Substitutions in an antibody Fv modelled against sulfur carrier protein ThiS

The target was the bacterial sulfur carrier protein ThiS.

Target sequence: MRVRYGQQEYEFAERMSVRKLLERLGVLPETVVVVRNEEIVTEDEMLDINDEVELIRVVSGGRAGV

Starting Fv, numbered sequentially along each chain: VH: QVQLQESGPGLVKPSETLSLTCTVSGGSVGSGGSNWGWIRQPPGKGLEWIGSILNRGNINYNPSLKSRVTISVDTSKNQFSLKMNSMTAADTAVYYCARIRPKYRRESGGRFYIWFEYWGQGTLVTVSS VL: QSALTQPPSVSGAPGQRVAISCTGSSANIGAGNDVHWYQQLPRTAPKLLIYGNDERASGVPDRFSGSQSGTSASLVITGLQPEDEADYFCQSYDDSLGRIVFGTGTKVTVL

All structures and outcomes were computed rather than measured, with the effect of each substitution inferred from how a predictive model rated the interface.

Heavy G32Y, in CDR-H1, scored below the starting design, which served as the first baseline. The glycine had only grazed target Thr42. The mutant could not be placed reliably on the target, so its contacts offered no explanation.

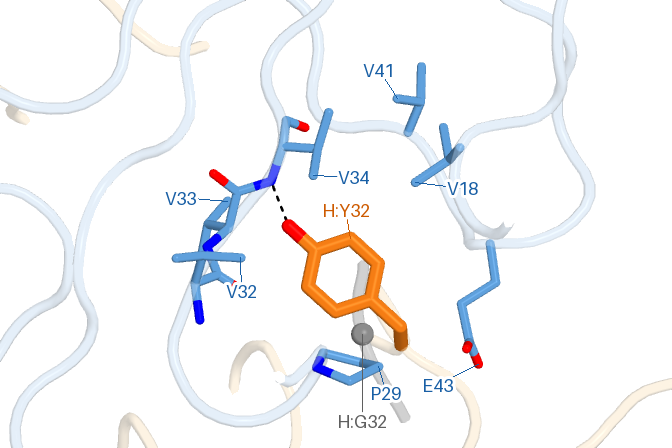
Heavy G32Y, with the old residue in gray, the new one in orange and target residues, including Pro29, Val33 and Glu43, in blue. In every panel, a dashed line is a polar contact in that particular model; the text follows the consensus of the predictions, so the two can differ.

Heavy K103R, in CDR-H3, weakened predicted binding. The lysine had rested against target Glu38. Arginine kept the positive charge, yet its binding mode was uncertain, suggesting that charge alone was not enough here.

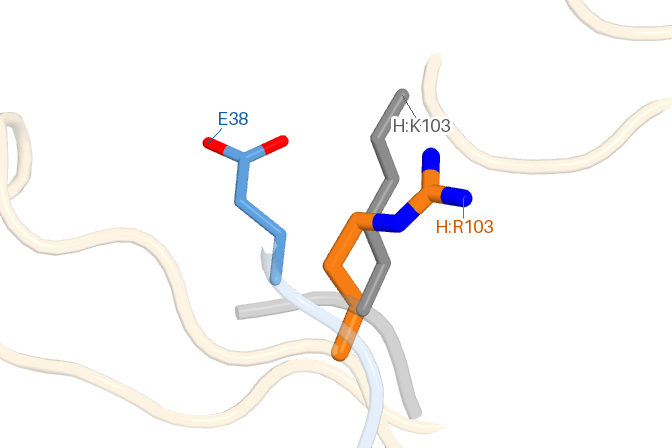
Heavy K103R with target Glu38.

With heavy N35F, in CDR-H1, computed binding went down. The asparagine had lain at the edge of target Ile40. An aromatic ring might suit such a hydrophobic neighbour, but no dependable complex emerged.

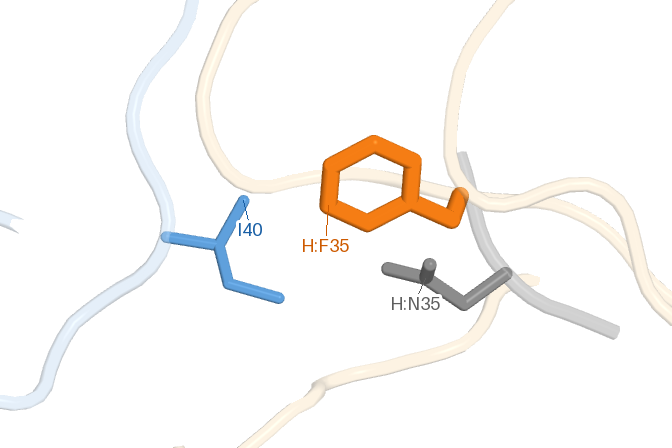
Heavy N35F with target Ile40.

Heavy G32Y+N35F+N58E scored below the baseline. The original residues had all made marginal contacts, with heavy Asn58 of CDR-H2 lying near target Gly62 and Arg63. The mutant's placement was uncertain, and the loss could not be divided among the substitutions.

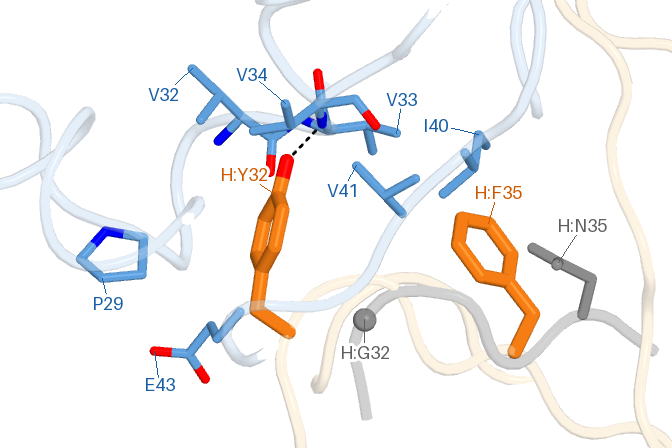
Heavy G32Y and N35F with target residues including Pro29, Ile40 and Glu43.

Predicted binding was also weaker for heavy G32Y+N58E+K103R. This mutant altered two peripheral residues and the lysine beside target Glu38, and gave no reliable geometry from which to read new contacts.

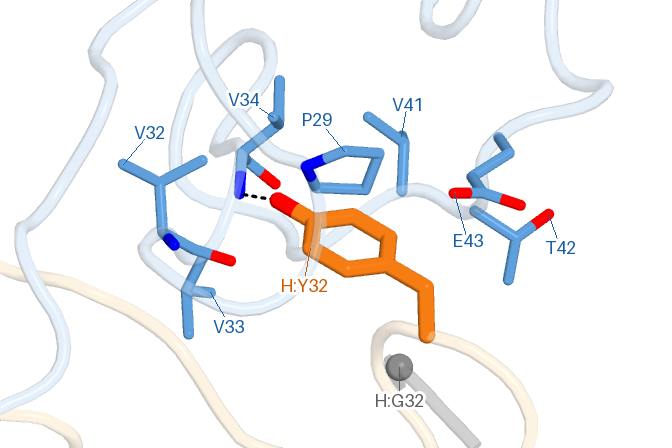
Heavy G32Y with target residues including Pro29, Thr42 and Glu43.

Heavy K103A lowered computed binding. Alanine removed both the charge and the long side chain that had met target Glu38, and the complex was poorly defined. Together with the arginine result, this suggested that lysine's particular reach and shape mattered.

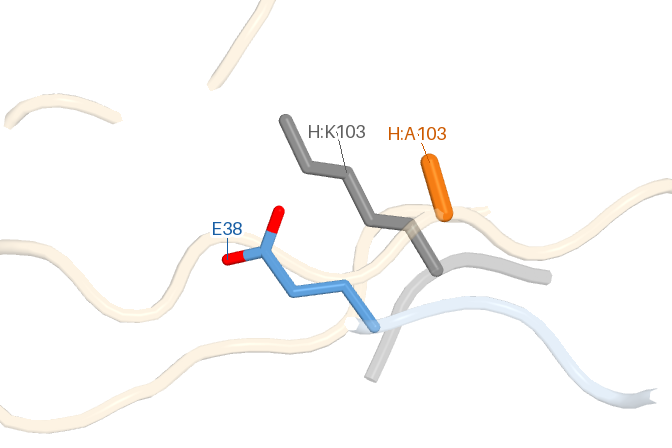
Heavy K103A laid onto the baseline pose, with target Glu38.

Heavy P102G, in CDR-H3, scored far above the starting design and became the baseline. Proline had packed against target Ile40, whereas glycine formed a backbone-to-backbone hydrogen bond with it. Proline lacks an amide hydrogen and restricts the chain, so glycine plausibly freed the loop to pair with the target's main chain. The Fv also shifted: heavy Gly32 gained a main-chain hydrogen bond with target Glu43, and heavy Asn55 bonded to the backbone of target Val32. Heavy Tyr104 gave up its packing against target Glu38 and Glu54, along with its hydrogen bond to the latter.

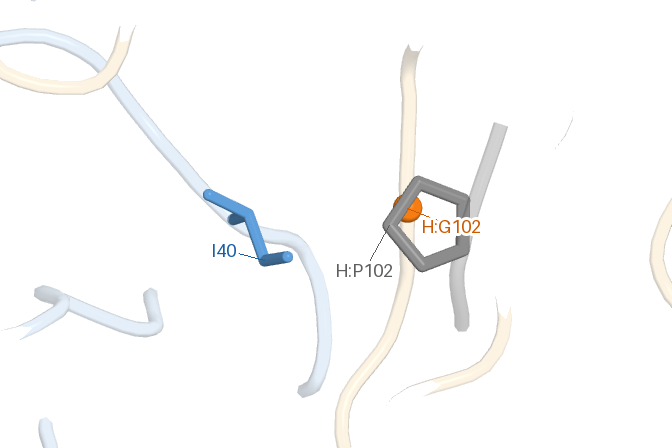
Heavy P102G with target Ile40.

Heavy G32Y+N58E+R101K raised computed binding further, and all three substitutions were carried forward in the baseline. Heavy Tyr32 kept the main-chain bond with target Glu43, added another from its backbone to that residue, and lay against target Pro29, Glu30 and Glu43. Heavy Glu58 exchanged the asparagine's packing on target Val58 for glancing contacts with Gly62 to Ala64. In CDR-H3, heavy Lys101 lost the arginine's salt bridge to target Glu39 and only brushed Ile40.

Elsewhere, heavy Phe112 gained a main-chain bond with target Val66, heavy Tyr113 packed against the same residue, and light Tyr51 hydrogen-bonded to target Glu39. The heavy Asn55 bond and the packing of heavy Arg106 on target Arg4 disappeared. The broad tyrosine ring may have helped, but no substitution was isolated. Since heavy G32Y had scored below the starting design, any benefit presumably depended on the shifted pose or the accompanying changes.

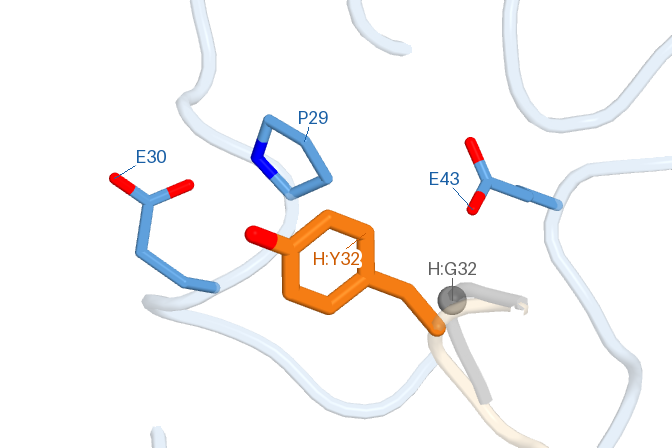
Heavy G32Y with target Pro29, Glu30 and Glu43.

Heavy G30V+F112L+Y113K made predicted binding far weaker. Heavy Gly30 had scarcely reached target Glu43, but in CDR-H3 Phe112 had covered target Val33, Ile40 and Ile56, and Tyr113 had met target Val66. The mutant had no reliable placement. Removing two aromatic rings from hydrophobic partners was a likely cause, although their separate effects were unresolved.

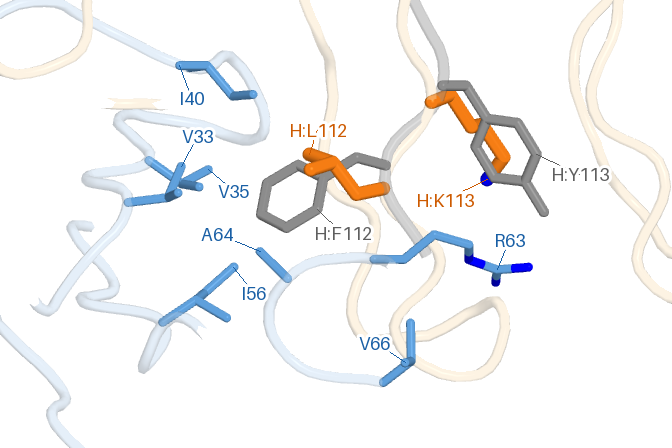
Heavy F112L and Y113K with target residues including Val33, Ile40, Ile56 and Val66.

Computed binding fell sharply with heavy E58F+R111F+F112A. Heavy Phe58 packed against target Ala64, and heavy Phe111 met target Gly65 and Val66, replacing an arginine that had touched Val66 and the like-charged Arg63. Heavy Ala112 held no steady contact, and heavy Tyr113 and Ile114 lost their packing on the target's C-terminal tail. New rings along the tail apparently could not replace the one on the hydrophobic patch.

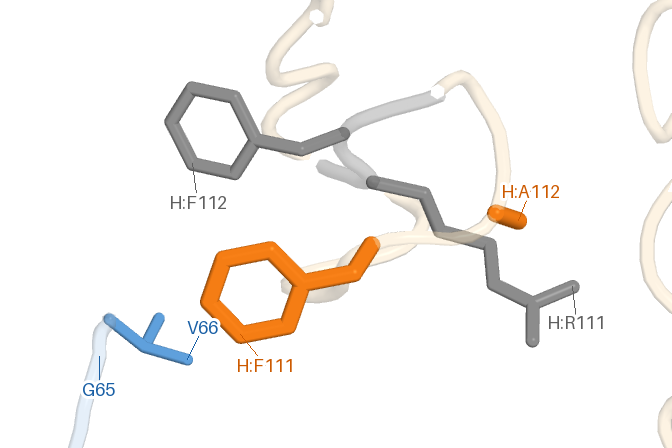
Heavy F112A and R111F with target Gly65 and Val66, the baseline Fv laid onto the new pose.

Heavy S31I+Y32G+K103R scored below the baseline. Heavy Ile31 lost the serine's hydrogen bond to target Asp44, heavy Gly32 retained only a faint contact with target Glu43, and heavy Arg103 merely skimmed target Glu38 to Ile40. Some packing on the tail was also lost, although light Tyr93 reached target Gly65 and heavy Asn55 bonded to the backbones of target Pro29 and Val32. The result fitted a useful role for the CDR-H1 contacts, but K103R had already been unfavorable alone.

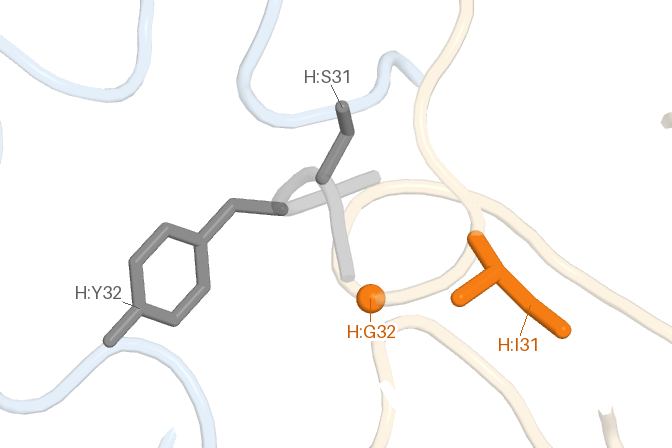
Heavy Y32G and S31I, the baseline Fv laid onto the new pose, with no target residue close enough to draw.

Heavy F112K alone scored far below the baseline. It replaced the ring on target Val33, Ile40 and Ile56 with a flexible, charged side chain, and no dependable complex was obtained. This isolated the importance of the position, probably because a nonpolar patch offers nothing to offset the burial of a charge.

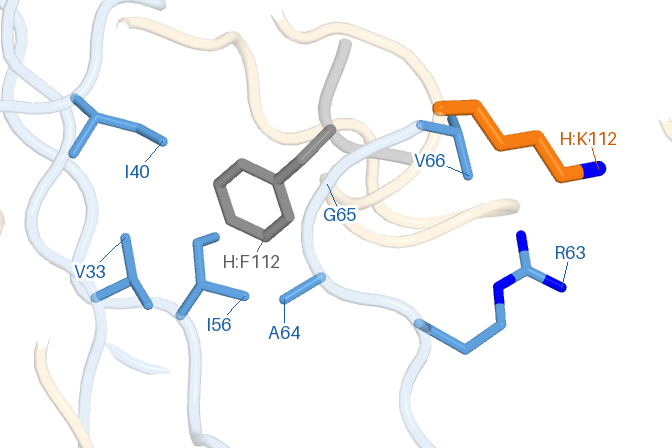
Heavy F112K laid onto the baseline pose, with target residues including Val33, Ile40 and Ile56.

Predicted binding was much weaker with heavy N60T+G102H+R111L. Heavy Asn60, in CDR-H2, had only grazed target Ala64, while heavy Gly102 had bonded to target Ile40 and heavy Arg111 had lain along the tail. Histidine may have crowded the close backbone pairing, but uncertain placement and three simultaneous changes left this unproven.

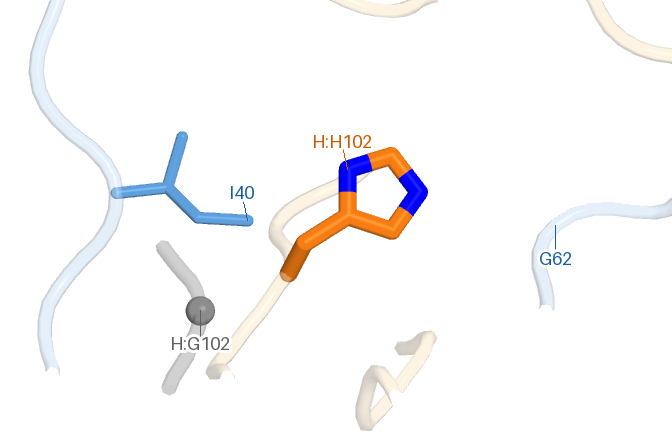
Heavy G102H with target Ile40 and Gly62.

Heavy G33S + heavy I114T + light Y93T reduced computed binding. Heavy Ser33, in CDR-H1, made only slight contacts with target Val32 to Val34 and Ile40 to Thr42. Heavy Thr114 lost the isoleucine's packing on target Gly65, and light Thr93, in CDR-L3, traded packing on target Val66 for a hydrogen bond to its backbone. Contacts appeared with target Glu30, Thr42 and Arg63, but heavy Tyr32 and Phe112 lost their backbone-to-backbone bonds. The lost packing and pairing may have outweighed the gains.

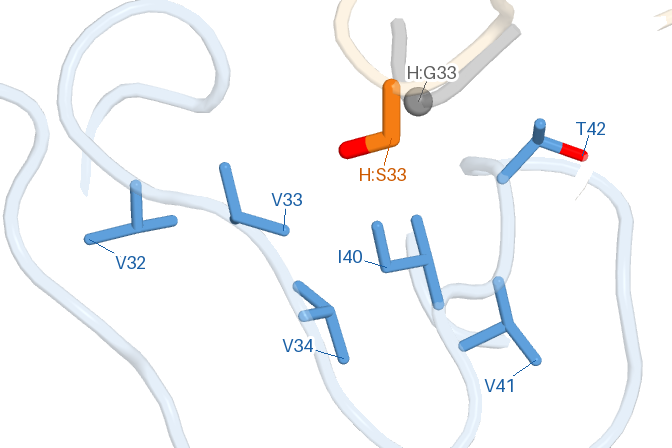
Heavy G33S with target Val32 to Val34 and Ile40 to Thr42.

Heavy K103N scored below the baseline. The shorter, neutral asparagine only brushed target Glu38 to Ile40, and a new salt bridge from heavy Arg105 to target Glu38 evidently did not compensate. As with arginine and alanine, the result suggested that lysine fitted best beside this acidic residue.

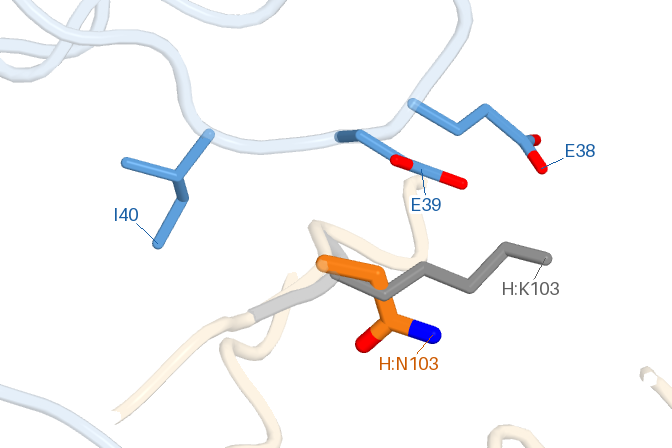
Heavy K103N with target Glu38, Glu39 and Ile40.

With heavy Y32H+N35I+R111W, computed binding went down. Heavy His32 reproduced the tyrosine's contacts, and heavy Ile35 remained peripheral. Heavy Trp111 removed the like-charge pairing with target Arg63 and still packed against it, but no longer against Val66. Heavy Phe112 lost its bond to target Val66, and heavy Leu54 and Tyr113 lost their packing on the tail, so a looser hold on that segment was a plausible explanation.

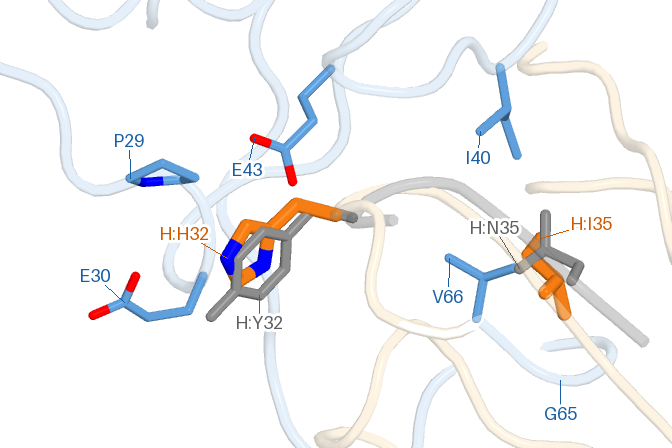
Heavy Y32H and N35I with target residues including Pro29, Glu30, Ile40 and Glu43.

The best design overall was heavy G32Y+N58E+R101K+P102G, with the light chain unchanged. Its predicted binding was far stronger than that of the starting Fv, and its interface was modelled with moderate confidence.

Final sequence: VH: QVQLQESGPGLVKPSETLSLTCTVSGGSVGSYGSNWGWIRQPPGKGLEWIGSILNRGEINYNPSLKSRVTISVDTSKNQFSLKMNSMTAADTAVYYCARIKGKYRRESGGRFYIWFEYWGQGTLVTVSS VL: QSALTQPPSVSGAPGQRVAISCTGSSANIGAGNDVHWYQQLPRTAPKLLIYGNDERASGVPDRFSGSQSGTSASLVITGLQPEDEADYFCQSYDDSLGRIVFGTGTKVTVL

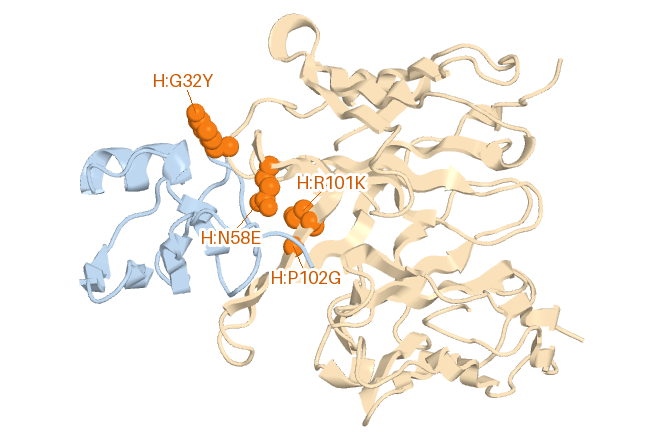
The final complex, with the target in pale blue, the Fv in pale orange and the side chains that differ from the start as orange spheres.

The predictions favored a binder that combined hydrophobic packing with backbone pairing along the target loop from Glu38 to Glu43. The clearest preferences were phenylalanine at heavy 112 on target Val33, Ile40 and Ile56, glycine at heavy 102 against the target Ile40 backbone, and lysine at heavy 103 beside target Glu38. Combined substitutions gave less direct support for an aromatic residue at heavy 32 once Gly102 was present, a hydrogen-bonding serine at heavy 31, and the large side chains of heavy Arg111, Tyr113 and Ile114 and light Tyr93 along the target's tail. Heavy Tyr104, on target Val35 and Ile56, and heavy Arg106, paired with target Glu54, also formed part of the interface but were never varied. The predictions disfavored a charged or smaller residue at heavy 112, proline and possibly other bulky residues at heavy 102, even a conservative replacement of heavy Lys103, and changes that added peripheral contacts at the expense of backbone bonds or the hold on target Val66.